Designing a nanobody against a bacterial low-complexity protein

A site made of loops poses a mixed chemical problem: its greasy side chains favor burial, while its acids, amides and exposed backbone need either water or a hydrogen-bond partner. The target here, a bacterial low-complexity protein or possibly one domain of it, presents such a surface to a nanobody of 121 residues.

Target sequence: MSQNCPGCNLQGVDLGEASLMRANLAGANLSNAKLTRANLKWANLKGANLTGADLSGANLAGADLAGANLERANLTGANLEQTNLRGATIDGAIGLDLEKAIR

Starting nanobody: QVQLQESGGGVVGPGGSLRLACAFSGRTSSLEILAWFRQTPGEERDFVAAIFVDLNFTSYGDFVEGRFTITRDNAKNTVNLQMNFLKPEDTADYYCAASSTMSSIHKMDYWGQGTQVTVSS

The predicted pose of the binder on its target:
Amino acid sequence: MSQNCPGCNLQGVDLGEASLMRANLAGANLSNAKLTRANLKWANLKGANLTGADLSGANLAGADLAGANLERANLTGANLEQTNLRGATIDGAIGLDLEKAIR
Amino acid sequence: QVQLQESGGGVVGPGGSLRLACAFSGRTSSLEILAWFRQTPGEERDFVAAIFVDLNFTSYGDFVEGRFTITRDNAKNTVNLQMNFLKPEDTADYYCAASSTMSSIHKMDYWGQGTQVTVSS
Repeated sequence: MSQNCPGCNLQGVDLGEASLMRANLAGANLSNAKLTRANLKWANLKGANLTGADLSGANLAGADLAGANLERANLTGANLEQTNLRGATIDGAIGLDLEKAIR
Repeated sequence: QVQLQESGGGVVGPGGSLRLACAFSGRTSSLEILAWFRQTPGEERDFVAAIFVDLNFTSYGDFVEGRFTITRDNAKNTVNLQMNFLKPEDTADYYCAASSTMSSIHKMDYWGQGTQVTVSS
């Protein structure tokens, strides 16, 4: 029920270590959010604004980040296995390991 | 200026269910986050669940694994935690908490006194 927040304004919010597995956050504003070690497995983040977000250690396995803005995001240690990054903007992103992602 | 009172704790067997309630009183209209935390002796407090009031958006600690549900009852001025499929490792003191800002699930302004949940092994 309540993990359905497309387009939500979560700018700068600290959700570190939270489970957002399968959450619908399409188009959400998560710029500068702290998502350190958050569980985002299979989350819908299509078109989300993650500019400057701290995703270090986050689990993004299977998440859909198509068209998302990850400019300057910190992805150090993030799990990107099968993460859909088609069309995502990654300029200045830190620690991005694309080996297992879908582009 | 906000008081929180937990209830509903108790002893259950493995796989059992409990429903915790937290009643809010005082100046509650400014609250932005309502949450539950837990603590075992000798450990730091763990995040269990939160609801972002104006967004009606919830978040859970990863250990919850879909077993708990946080809900808000505006008519009763309560926030509740339905706990299903309880395991011995869920044994802890459970604390209701609230914040007047939406900035972090880890920084709460108000705390209840706690209610003990014991899951027998």

All structures and effects come from computation and interface scoring, not from experiment. Residues are numbered sequentially along each chain, without an antibody numbering scheme. Each step makes substitutions in the working design, the best nanobody up to that point, and is compared with it.

Step 1. What does N56→D + I105→Y do in CDR2 and CDR3? Result: It is predicted to impair binding greatly. Binder N56 only grazes target S2, whereas I105 lies against target L15 and shares a backbone hydrogen bond with D14. The variant cannot be placed reliably. Tyrosine may be too bulky there, though the added charge could also matter.

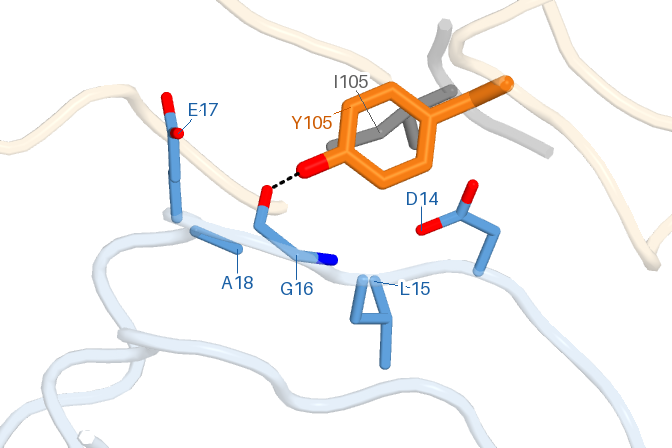
I105→Y is shown near target D14, L15 and G16, with the old side chain gray, the new one orange and target residues blue. In every panel, a dashed line is a polar contact in that particular model; the text goes by what most predictions agree on, which may be fewer bonds.

Step 2. How does L55→E + S59→P in CDR2 + S103→Q in CDR3 fare? Result: It is far superior by the score and becomes the working design. Binder position 55 trades target L10 for C8. Proline rests on target L15, where serine made only glancing contact, and Q103 keeps the backbone hydrogen bond to D14. Binder F52 gains L10 and F57 gains L15, while T58 loses its packing with S2. Fuller burial of the target's leucines may explain the gain, but no substitution is tested alone.

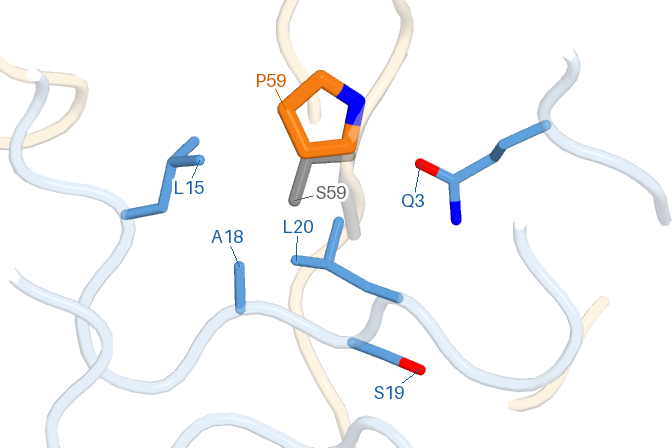
S59→P is shown with target L15, A18, S19 and L20.

Step 3. What follows from F57→R + P59→I in CDR2? Result: Predicted binding is severely impaired. Binder F57 covers target C5, L10, L15, L20 and L25, and P59 adjoins L15. With both replaced, no dependable complex emerges. Burying arginine's charge in this nonpolar patch is probably costly, and losing proline may add to the damage.

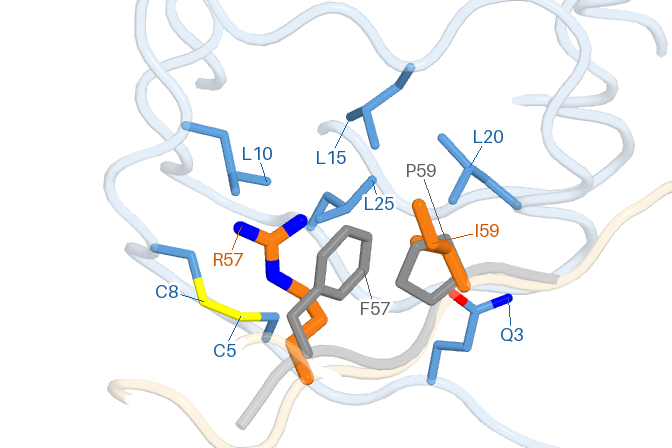
F57→R + P59→I, overlaid on the earlier design's pose, is shown with target L10, L15, L20 and L25.

Step 4. What is the effect of E55→V in CDR2 + S104→N in CDR3? Result: The variant is far inferior by the score. Valine touches target C5 as well as C8, but binder F52 loses L10. Asparagine still meets target D14 without serine's hydrogen bond, perhaps because its longer side chain is poorly aligned.

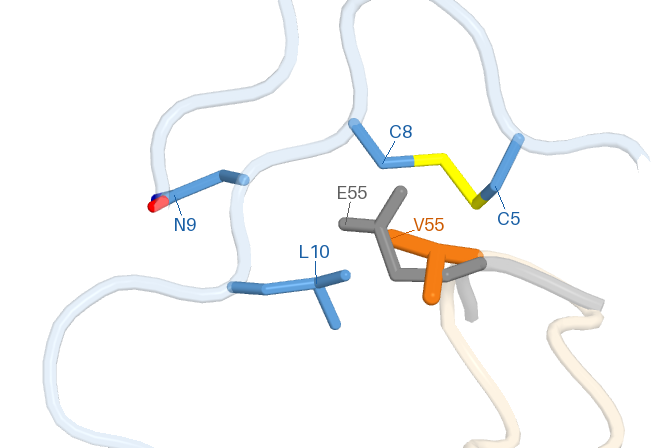
E55→V is shown beside target C5, C8 and L10.

Step 5. How does E55→G + S104→Y compare? Result: This pair is predicted to impair binding heavily. Glycine removes the side chain that meets target C8, and tyrosine puts a large ring where serine hydrogen-bonds to target D14. The binding mode becomes uncertain, plausibly through lost packing, crowding or both.

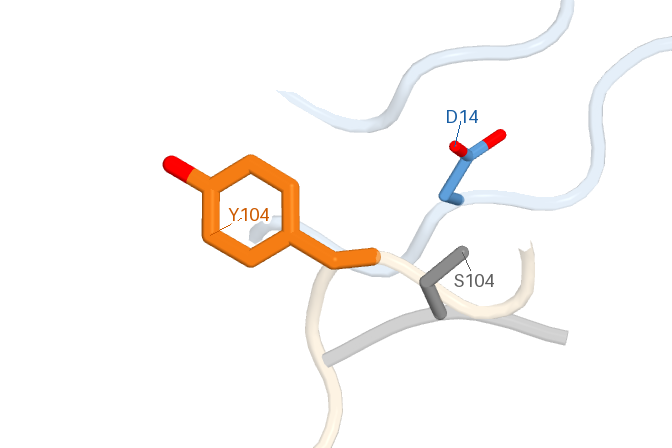
S104→Y is shown next to target D14.

Step 6. What comes of M102→L + Q103→K + I105→S, all in CDR3? Result: By the score, the variant is much inferior. Binder M102 only brushes target N9, L10 and V13, while Q103 and I105 hold D14 through backbone hydrogen bonds. No convincing arrangement is found for the variant. Serine would offer target L15 far less nonpolar surface than isoleucine does, which is one possible cause.

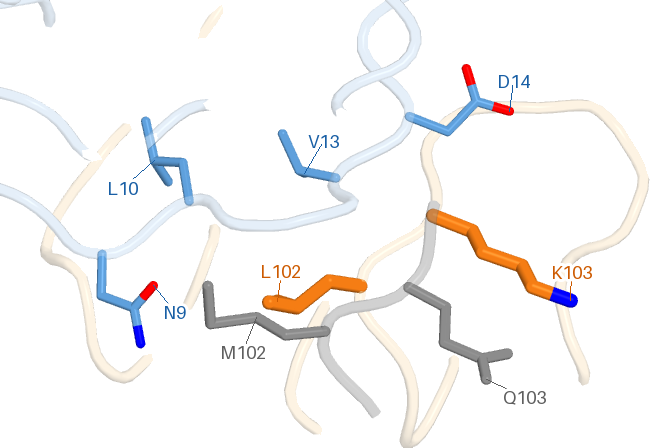
M102→L + Q103→K is shown with target N9, L10, V13 and D14.

Step 7. What does E32→Q in CDR1 + N56→G in CDR2 bring? Result: It is predicted to improve binding, and both substitutions enter the working design. Neither position has a lasting target contact before or after, so contacts do not explain the gain. Glycine might ease the CDR2 turn, or removing a negative charge might suit a site bearing acids.

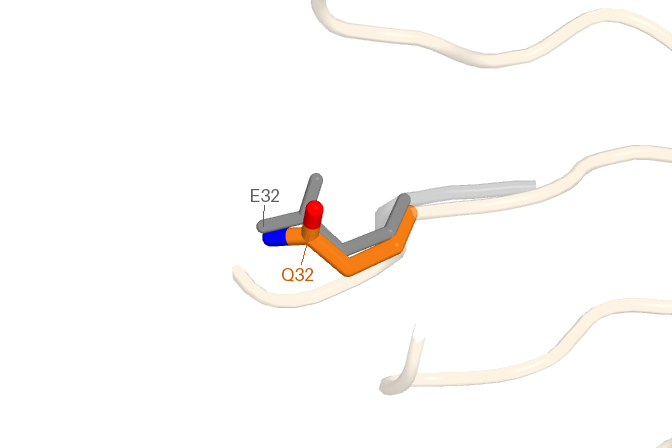
E32→Q is shown with no target residue close enough to draw.

Step 8. How does E55→L in CDR2 + H106→R in CDR3 perform? Result: It is inferior by the score. Leucine reaches target C5 in addition to C8. Arginine keeps histidine's hydrogen bond to the backbone of target G16 and adds a salt bridge to E17, but binder S104 loses its hydrogen bond to D14. A surface salt bridge competes with water and may be worth too little to offset the other changes.

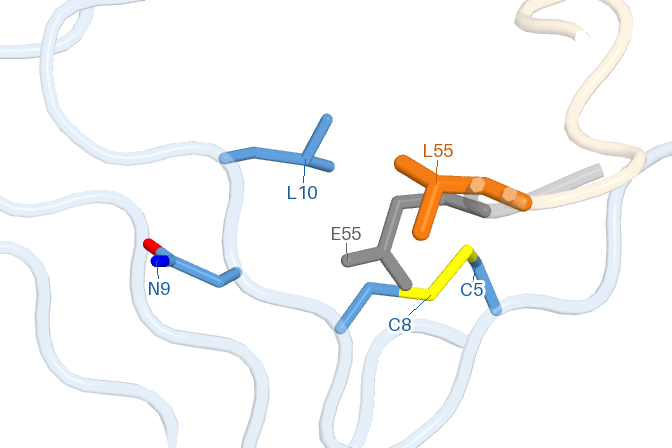
E55→L is shown beside target C5, C8 and L10.

Step 9. What happens with F57→M + T58→R + S104→T? Result: A large impairment of binding is predicted. Methionine keeps phenylalanine's contacts with target C5 and the leucines, losing only Q3. Position 58 still just skims Q3, and T104 retains both packing and hydrogen bonding with target D14. Such similar contacts leave the size of the loss unexplained.

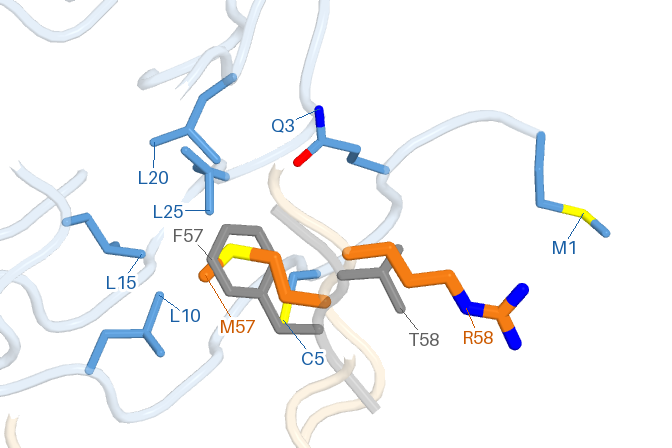
F57→M + T58→R is shown with target Q3, C5, L10, L15, L20 and L25.

Step 10. Where does E55→N + P59→S leave the design? Result: It ends up far inferior by the score. Asparagine meets target C5 and C8, while the restored serine gives up proline's firm contact with target L15. Together with step 2, this suggests that proline's nonpolar, backbone-stiffening ring is useful, although position 55 changes both times.

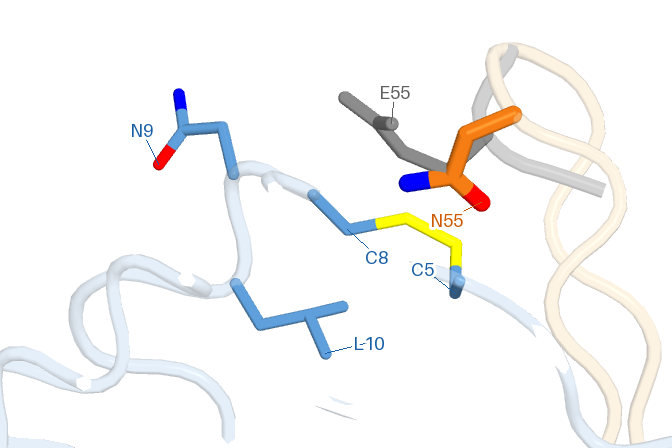
E55→N is shown beside target C5, C8 and L10.

Step 11. How does CDR2 respond to F52→T + F57→Y? Result: The pair is predicted to impair binding sharply, and the model finds no trustworthy placement. Binder F52 spans target L10, V13 and L15, a surface that threonine is probably too small to cover. Tyrosine would also bring a hydroxyl among the leucines around position 57.

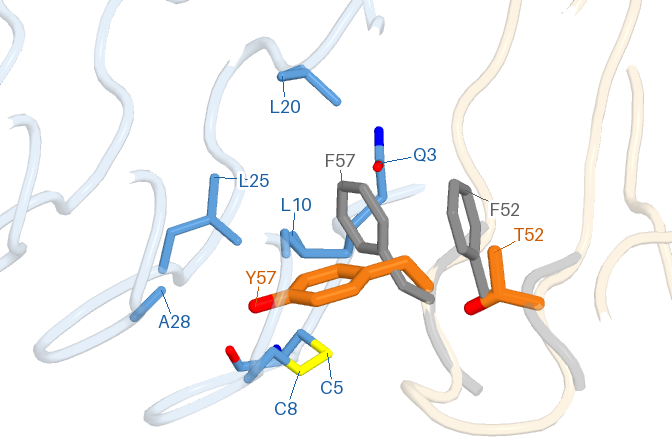
F52→T + F57→Y, overlaid on the earlier design's pose, is shown with target C5, L10, L20 and L25.

Step 12. What about F52→S in CDR2 + S104→T in CDR3? Result: The score marks it as far inferior, and its position on the target is unresolved. Threonine at 104 preserves the contacts with target D14 in step 9, so suspicion falls more on removing the ring that covers target L10, V13 and L15. Both variants containing T104 fare badly, however.

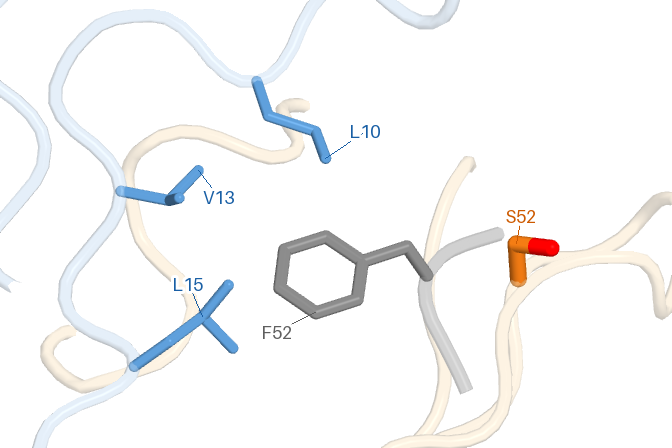
F52→S is shown with target L10, V13 and L15.

Step 13. What does Q103→N + S104→L do in CDR3? Result: Modelled binding is greatly impaired, and no reliable complex forms. Binder Q103 bonds to target D14 through its backbone, which asparagine could in principle also do. Leucine replaces serine's hydroxyl with a larger, greasy group beside that acid, a likelier source of trouble.

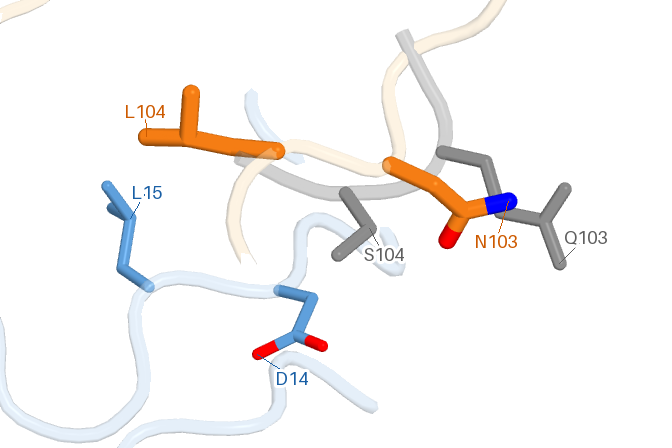
Q103→N + S104→L is shown with target D14 and L15.

Step 14. How does E55→T + F57→W in CDR2 turn out? Result: It is much inferior by the score, with no well-defined docking. Threonine shortens the side chain that reaches target C8. Tryptophan is largely nonpolar but may be too big for the space phenylalanine occupies among target C5 and the leucines.

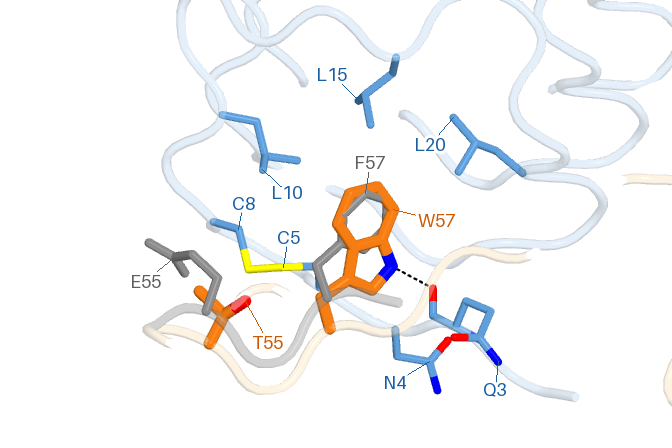
E55→T + F57→W is shown with target C5, C8, L10, L15 and L20.

Step 15. What is the outcome of F57→L + T58→A in CDR2? Result: Binding is predicted to improve, and this becomes the working design. Leucine keeps target C5, L10, L20 and L25 but releases Q3 and L15, while binder P59 now reaches L20. Alanine, like threonine, only grazes Q3. The smaller side chains may let the loop settle more snugly, though their contributions cannot be separated.

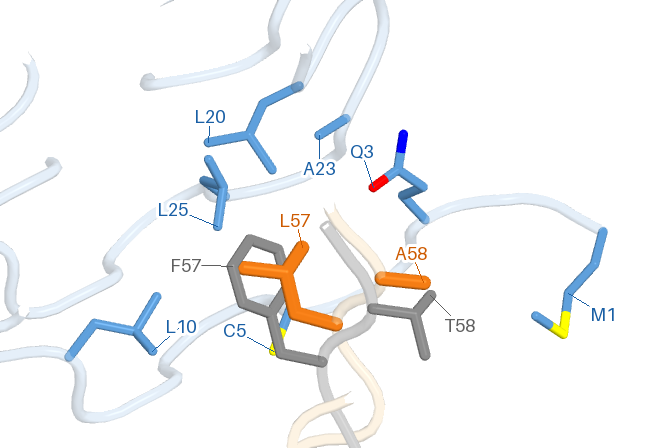
F57→L + T58→A is shown with target Q3, C5, L10, L20 and L25.

Step 16. What does M102→L + S104→Y do in CDR3? Result: It is predicted to impair binding severely. Binder M102 sits loosely near target N9, L10 and V13, and S104 now rests against D14 without a steady hydrogen bond. As in step 5, the tyrosine variant cannot be positioned with confidence, which is consistent with limited room beside D14.

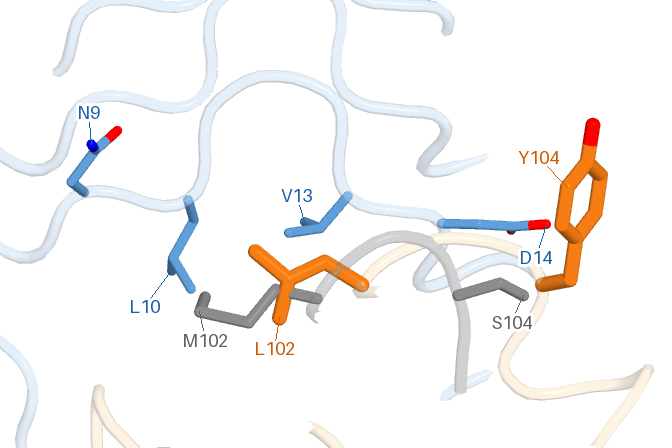
M102→L + S104→Y is shown with target N9, L10, V13 and D14.

The best design overall comes from step 15 and carries E32→Q + L55→E + N56→G + F57→L + T58→A + S59→P + S103→Q. It is far superior to the start by the score, and its interface is predicted with confidence.

Final nanobody: QVQLQESGGGVVGPGGSLRLACAFSGRTSSLQILAWFRQTPGEERDFVAAIFVDEGLAPYGDFVEGRFTITRDNAKNTVNLQMNFLKPEDTADYYCAASSTMQSIHKMDYWGQGTQVTVSS

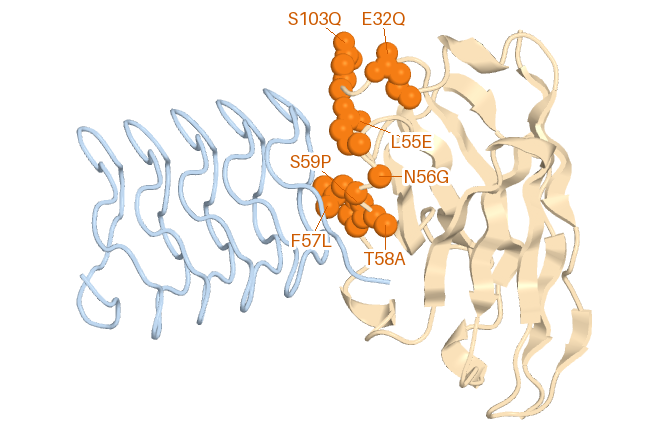
The final complex is shown with the target pale blue, the binder pale orange and side chains that differ from the start as orange spheres.

What does this target want from a binder? The predictions favor nonpolar coverage from CDR2: F52 over target L10, V13 and L15, a medium-sized hydrophobic residue such as L57 among C5, L10, L20 and L25, and P59 against L20. Beside target C5 and C8, every variant that replaces binder E55 scores lower.

They also favor polar anchors around that core. In CDR3, the backbones of Q103 and I105 hydrogen-bond to target D14, a small S104 sits beside it, the I105 side chain covers L15, and H106 bonds to the G16 backbone. In the framework, Y60 pairs backbones with target S19, and D62 hydrogen-bonds to N39.

The predictions argue against small polar residues at binder position 52, charged or larger residues at 57, and anything bigger than serine at 104. Because every step combines substitutions, these preferences are inferences from the overall pattern.